Student: The target is bacterial elongation factor Ts: MAISIDQIKELRERTGVSMMACKKALEEANGDGRVAVDILRKKGEAKAEDRADRVAGQGVVAIKSEGGKTAMVTLLCETDFASRGEDFIALADNIVARLLKGEISVNDSDLPEVKDFGLKSGEKIEIGGMELMEGGNVGSYVHSNKKIGVLVSLEGGNEDLAKDIAMHVAAMNPQFISPEEVLPELVKKEKEIWAEQLKNEGKPAEIVEKIMLGKEKKFREENALLKQTFVKDPEKIIEQLLQAEKAKLKAFKRFVI

The starting minibinder is: GEEEQRKQLEEIIKEFKKIKKDLVELFKKAKKMSKKELRKELEKITKRFKKTSKILEKLMNKTKGNEDLIEQALEMQMVIDFMIDYLQ

Modelled complex:
Amino acid sequence: MAISIDQIKELRERTGVSMMACKKALEEANGDGRVAVDILRKKGEAKAEDRADRVAGQGVVAIKSEGGKTAMVTLLCETDFASRGEDFIALADNIVARLLKGEISVNDSDLPEVKDFGLKSGEKIEIGGMELMEGGNVGSYVHSNKKIGVLVSLEGGNEDLAKDIAMHVAAMNPQFISPEEVLPELVKKEKEIWAEQLKNEGKPAEIVEKIMLGKEKKFREENALLKQTFVKDPEKIIEQLLQAEKAKLKAFKRFVI
Amino acid sequence: GEEEQRKQLEEIIKEFKKIKKDLVELFKKAKKMSKKELRKELEKITKRFKKTSKILEKLMNKTKGNEDLIEQALEMQMVIDFMIDYLQ
Repeated sequence: MAISIDQIKELRERTGVSMMACKKALEEANGDGRVAVDILRKKGEAKAEDRADRVAGQGVVAIKSEGGKTAMVTLLCETDFASRGEDFIALADNIVARLLKGEISVNDSDLPEVKDFGLKSGEKIEIGGMELMEGGNVGSYVHSNKKIGVLVSLEGGNEDLAKDIAMHVAAMNPQFISPEEVLPELVKKEKEIWAEQLKNEGKPAEIVEKIMLGKEKKFREENALLKQTFVKDPEKIIEQLLQAEKAKLKAFKRFVI
Repeated sequence: GEEEQRKQLEEIIKEFKKIKKDLVELFKKAKKMSKKELRKELEKITKRFKKTSKILEKLMNKTKGNEDLIEQALEMQMVIDFMIDYLQ
């Protein structure tokens, strides 16, 4: 069977790996998503402890705002059918409301209502994650499939700007705020790959060094939110957008089921 | 051949660029439009997007070469999907 774009997107959402890497993994797996995840993990392209192996691999993202606070919760279940149930969605909404009210904290787990729902439904039900942001201008975005949620907190600016950046973060999945924050082990891993590719092409050492510096700069910028091209307006990068609104990025959090 | 497939991928990318430009313009106008007007314009863009996406899907399964163009088209397809969703 041919590989669909929807299969590629589903694998990208599960693993965080590029669309092309997902396509190649699915081709090698003959369209089997579980085999494709395993292929990507063995190649070191997907994290071993990622959500991809969880028994409760379905669920919803719930976000609510009240009193200058915004909370986000992921509630996980085993089947897509359960994740679309009105009572399951209502449970997620209730949990996020309790987080806003201070009745539970982001570090809590094993909530009685989650355990009770699991017993009644016959599925493993669990909290995937919780996040609470307050102060400044907080924006949120939940993708239509309810599998991706983002919170963004700005010092200055406005709520609409924060929401626009949250959507951008959902789409572009930046791992860091700035190029300087890109982890050294990630850069080292990429440098080893680039160096081997350039060596196999037979390029002189002096040219390799200059190409490598350019590749590192590009890699750092592509993974840094501040340097990414704004999805809503390709003539601007996020840093410029923030500066124009006299805003600073305080924090962002992206949850994916 | 491969050269024909390359030209087809370039046309897909050109259409995705046009769709993205139309979406950027729609973002600028959205607050000044009624919900009914916005829905109608978004529906037209979504129809073009789905048609082009189906063409990309068929082509990417038939070609072994042109990986850079396929990667570009797939990334554009993913981003446009988020843009459309954000306007809904």

Every structure and binding change here comes from computer prediction, with nothing measured in a lab.

The first trial is D81L, in the binder's third helix, where D81 forms a salt bridge with the target's K9. Is predicted binding better, or not?

Tutor: Not. It's worse, so the starting design remains our reference. Leucine rests against K9 but cannot pair with its charge, which probably explains the loss.

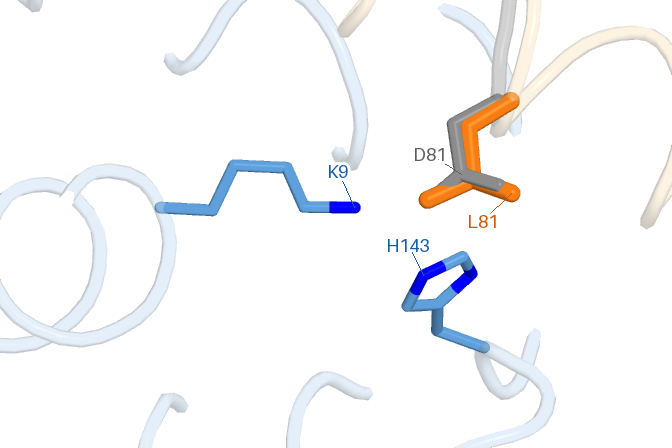
D81L beside target K9 and H143, with the old side chain gray, the new one orange and target residues blue. In every panel, a dashed line is a polar contact in that particular model; some don't hold up in repeat predictions, and the text doesn't count them.

Student: In the second helix, M60 packs against the target's S4, I5, I8 and K23. Is M60H predicted to strengthen or weaken binding?

Tutor: Neither; predicted binding stays about the same, and we keep methionine. Histidine retains I5 and K23, gives up S4 and I8, and hydrogen-bonds to the backbone of I3. The changes may roughly cancel.

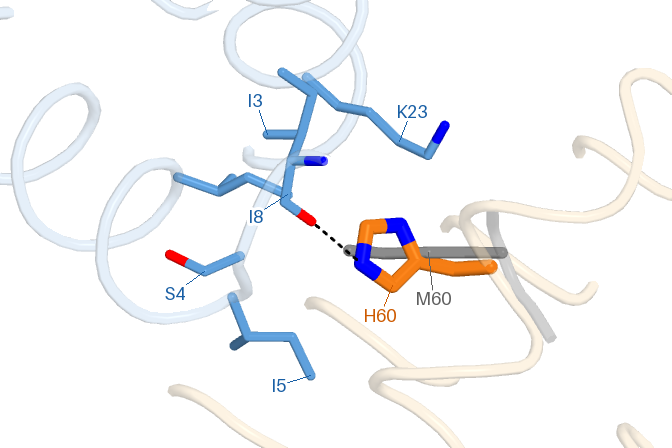
M60H with target I3, S4, I5, I8 and K23.

Student: F82, in the third helix, sits among the target's Y141, H143, I148, A170 and A171. Would F82M be an upgrade?

Tutor: No, a large predicted downgrade. The binder cannot be placed reliably, so its new contacts are unknown. This largely nonpolar pocket may need a ring that flexible methionine cannot imitate.

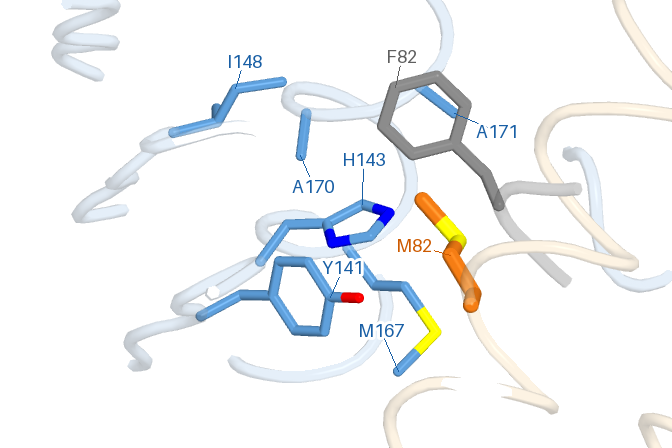
F82M with target Y141, H143, I148, M167, A170 and A171.

Student: A turn further on, Y86 lies against the target's Y141, K163, D164 and M167, hydrogen-bonding to D164's side chain and backbone. Is binding lost with Y86E?

Tutor: Yes, predicted binding declines. Glutamate keeps only M167. It lacks tyrosine's broad ring and donor hydroxyl, and its charge probably suits the acidic D164 poorly.

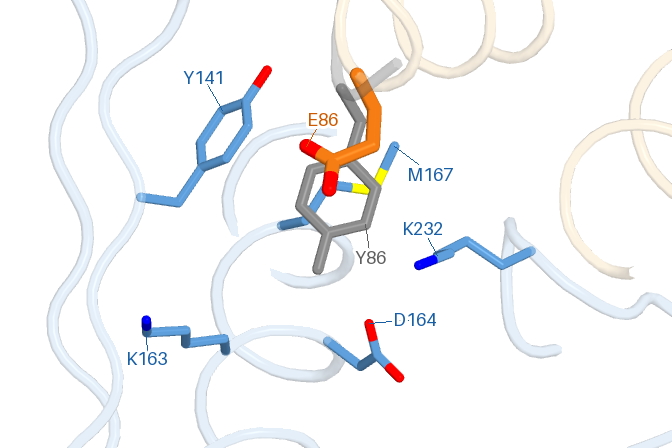
Y86E with target Y141, K163, D164, M167 and K232.

Student: Now F16Y and K20M in the first helix, with M76Q in the third. The binder's K20 grazes target V231, while F16 and M76 make no lasting target contact. Is binding tightened or loosened?

Tutor: Tightened, by the look of the prediction, and all three substitutions enter the reference. The new methionine meets the target's P234, a reasonable nonpolar match, while Y16 and Q76 stay off the interface. Binder F82 also reaches target M167. Since the substitutions come together, none can claim the credit.

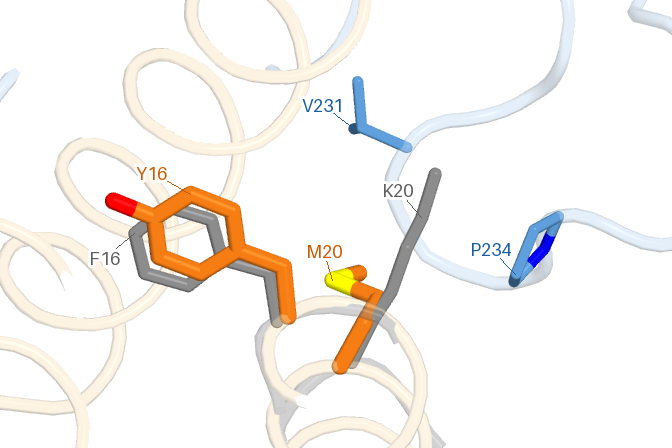
K20M and F16Y with target V231 and P234.

Student: Q77, in the third helix, leans on the target's I5. Is the Q77N variant expected to bind worse?

Tutor: No, better, so N77 joins the reference. The shorter amide leaves I5 and hydrogen-bonds to the target's K9, plausibly a better partner for a polar group. Binder V24 also gains contact with target P234, so small shifts elsewhere may contribute.

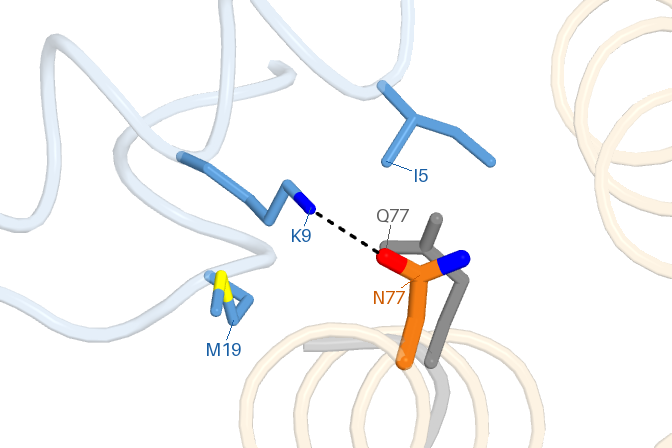
Q77N with target I5, K9 and M19.

Student: Late in that helix, D85 hydrogen-bonds to the target's Y141, H143 and S144. Is predicted binding better after D85L, or not?

Tutor: Not. It's far worse. Leucine only brushes H143 and S144. It cannot form side-chain hydrogen bonds, so it probably leaves this polar cluster without a partner.

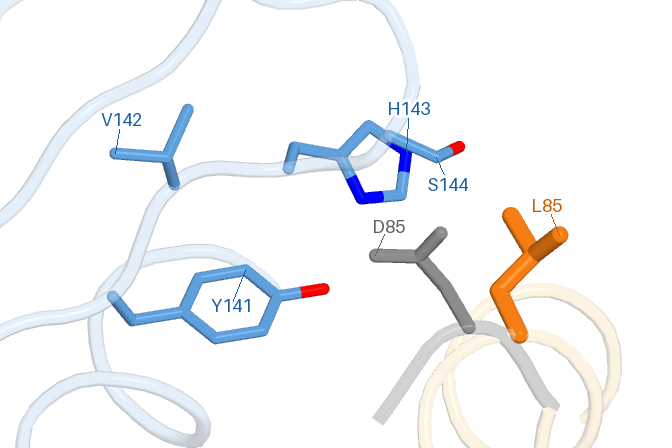
D85L with target Y141, V142, H143 and S144.

Student: E57, in the second helix, touches the target's S4 and I5 and hydrogen-bonds to I5's backbone. Does E57V strengthen or weaken binding?

Tutor: It's predicted to weaken it. Valine keeps only the packing against I5. The carboxylate likely matters because it can cap an exposed backbone NH at the start of the target's helix.

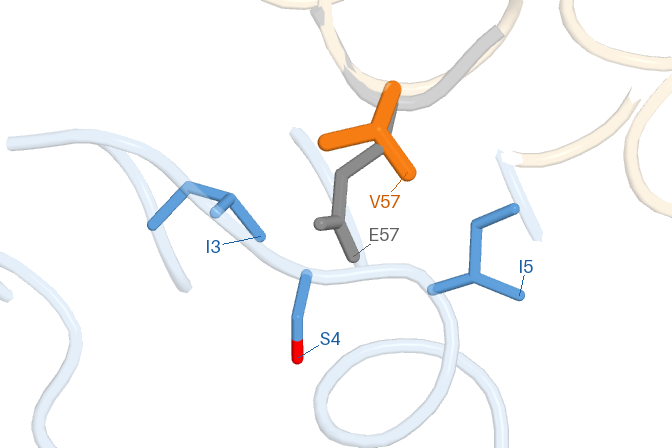
E57V with target I3, S4 and I5.

Student: Its neighbor L56 also rests on target I5. Suppose someone swapped in proline, L56P. Would that be an upgrade?

Tutor: No, a downgrade in the prediction. Proline makes no consistent target contact, and binder E57 loses its hold on I5 too. Proline lacks the backbone NH a helix relies on, so the disturbance probably spreads.

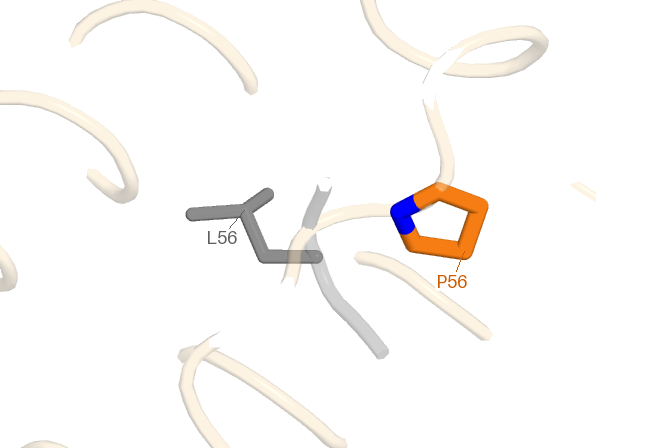
L56P, with the old binder laid onto the new pose and no target residue near enough to draw.

Student: Next come I70M, M78Q and Y86R, all in the third helix. On the target, I70 touches M20, M78 touches K9 and M19, and Y86 has its earlier partners plus K232. Is binding lost?

Tutor: Yes, predicted binding declines sharply. M70 keeps target M20 and adds K23, while Q78 trades its packing for a hydrogen bond to A171's backbone. R86 retains only M167, just as glutamate did. That suggests neither charge replaces tyrosine, though the blame here cannot be divided.

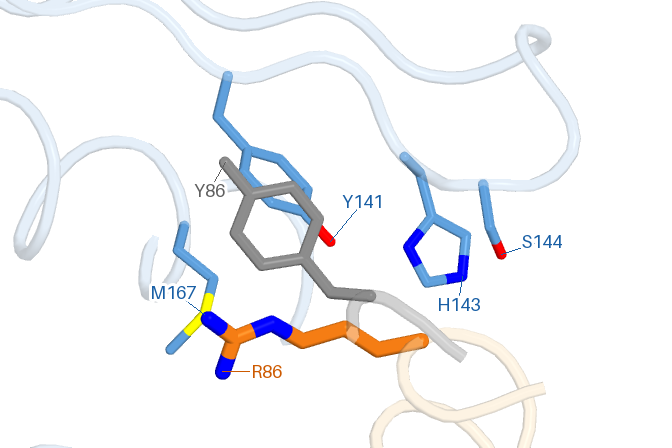
Y86R with target Y141, H143, S144 and M167, the old binder laid onto the new pose.

Student: What about L74V, E75G and N77Y in the same helix? L74 nestles against the target's I5, I8 and M19; E75 touches M19 and forms a salt bridge with R12; N77 bonds to K9. Tightened or loosened?

Tutor: Greatly loosened, by the look of the model. V74 reaches only M19, and G75 hardly meets R12. Y77 packs against I5 and K9 and hydrogen-bonds to D6. Lost packing, the missing charge and glycine's poor fit in helices could each contribute.

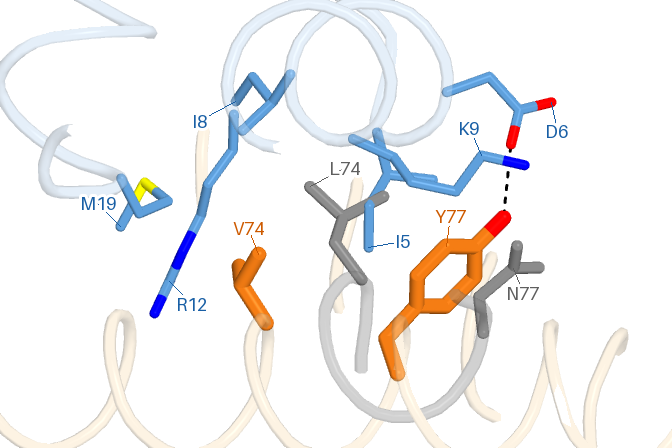
L74V and N77Y with target I5, D6, I8, K9, R12 and M19.

Student: Take L74A, E75D and F82D, with L74 and E75 placed as before and F82 in its pocket by target I148. Is this variant expected to bind worse?

Tutor: Yes, far worse, and no trustworthy arrangement of the complex emerges. Alanine removes nonpolar bulk, and D82 would put a charge in a greasy pocket. Both are plausible causes, but neither is isolated.

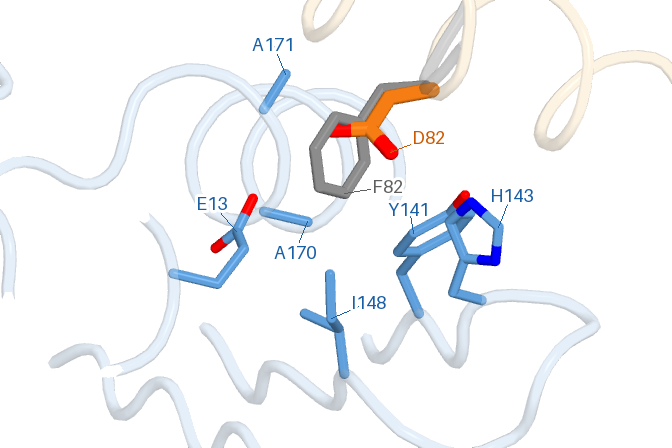
F82D with target E13, Y141, H143, I148, A170 and A171.

Student: V24A, N61D and E75P span all three helices. V24 touches the target's P234, N61 touches A2 and hydrogen-bonds to I3's backbone, and E75 holds R12 and M19. Is predicted binding better, or not?

Tutor: Not. It's much worse. A24 only skims the target's K232, D233 and P234, D61 keeps A2 but loses the hydrogen bond, and P75 has no stable partner. Proline may also distort the main binding helix, though any of these losses could matter.

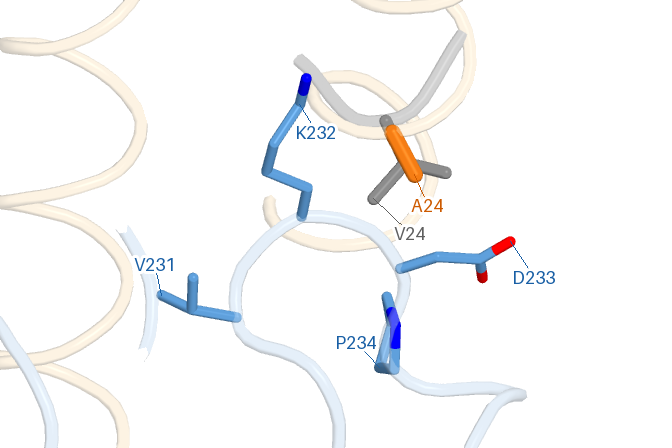
V24A with target V231, K232, D233 and P234.

Student: Consider F27Y, L74I and E75N. F27, in the first helix, lies on target K232; L74 still meets I5, I8 and M19, and E75 meets R12 and M19. Do they strengthen or weaken binding?

Tutor: They're predicted to weaken it greatly. Y27 keeps K232, but I74 loses I5, and neutral N75 gives up the salt bridge and scarcely reaches M19. Binder E71 also loses its hydrogen bonds to the target's backbone. Shape and charge may both be involved.

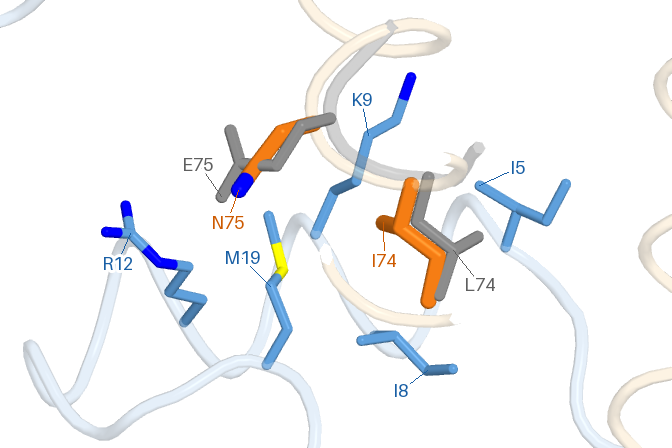
L74I and E75N with target I5, I8, K9, R12 and M19.

Student: In the reference, that third-helix E71 packs against the target's M19 and M20 and hydrogen-bonds to their backbone. Would E71R alone be an upgrade?

Tutor: No, a steep predicted downgrade. Arginine keeps only the packing on target M20, and binder E75 loses its bridge to R12. Those backbone NH groups, at the start of a target helix, probably need an acceptor, and arginine is a donor.

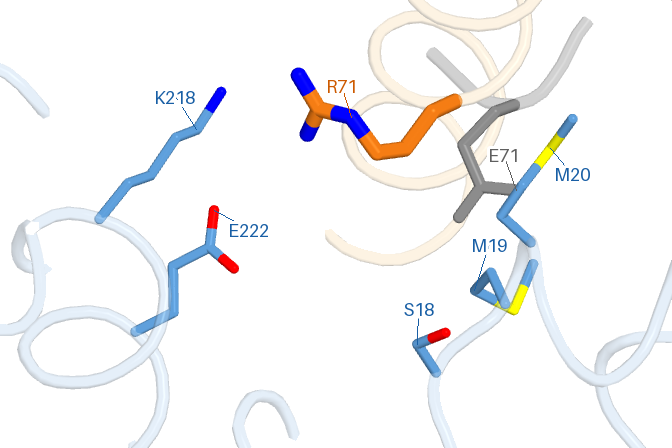
E71R with target S18, M19, M20, K218 and E222.

Student: Now L74F, E75D and F82W. On the target, L74 covers I5, I8 and M19, E75 pairs with R12, and F82 fills the pocket lined by Y141 and I148. Is binding lost?

Tutor: Yes, predicted binding declines. F74 keeps leucine's partners and adds K9, and D75 preserves the salt bridge but loses M19. W82 stays in the pocket, losing Y141 and hydrogen-bonding to E13. The contacts don't clearly explain the decline; the larger rings may fit less comfortably.

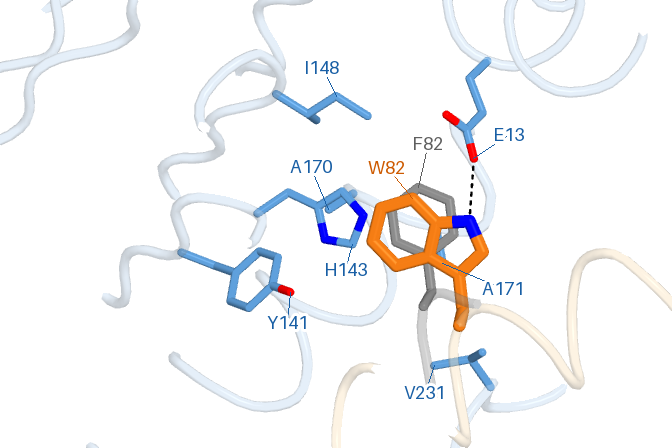
F82W with target E13, Y141, H143, I148, A170, A171 and V231.

Student: Which design comes out best overall?

Tutor: The reference carrying F16Y, K20M, M76Q and Q77N. Its interface is confidently modelled, and it is predicted to bind far better than the start.

Its sequence is: GEEEQRKQLEEIIKEYKKIMKDLVELFKKAKKMSKKELRKELEKITKRFKKTSKILEKLMNKTKGNEDLIEQALEQNMVIDFMIDYLQ

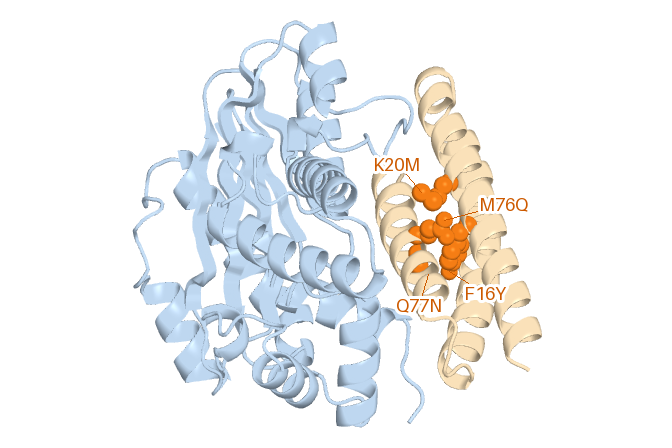
The whole final complex, with the target pale blue, the binder pale orange and side chains that differ from the start as orange spheres.

Student: So what does this target want from a binder?

Tutor: The predictions favor an interface carried mainly by the third helix. It needs phenylalanine at 82 for the pocket around target I148 and tyrosine at 86 beside target D164 and M167. They also favor hydrogen-bond acceptors: D85 for the target's Y141, H143 and S144, and E71 and E57 for exposed backbone at the starts of target helices. Target K9 is well served by binder D81 and N77.

Binder L74 against target I5, I8 and M19, and E75 against R12, look worth keeping, though they change only alongside other substitutions. Position 60 tolerates histidine as well as methionine. Avoid replacing those acceptors with nonpolar or positive side chains, giving up the rings at 82 and 86, or putting proline into the binding helices.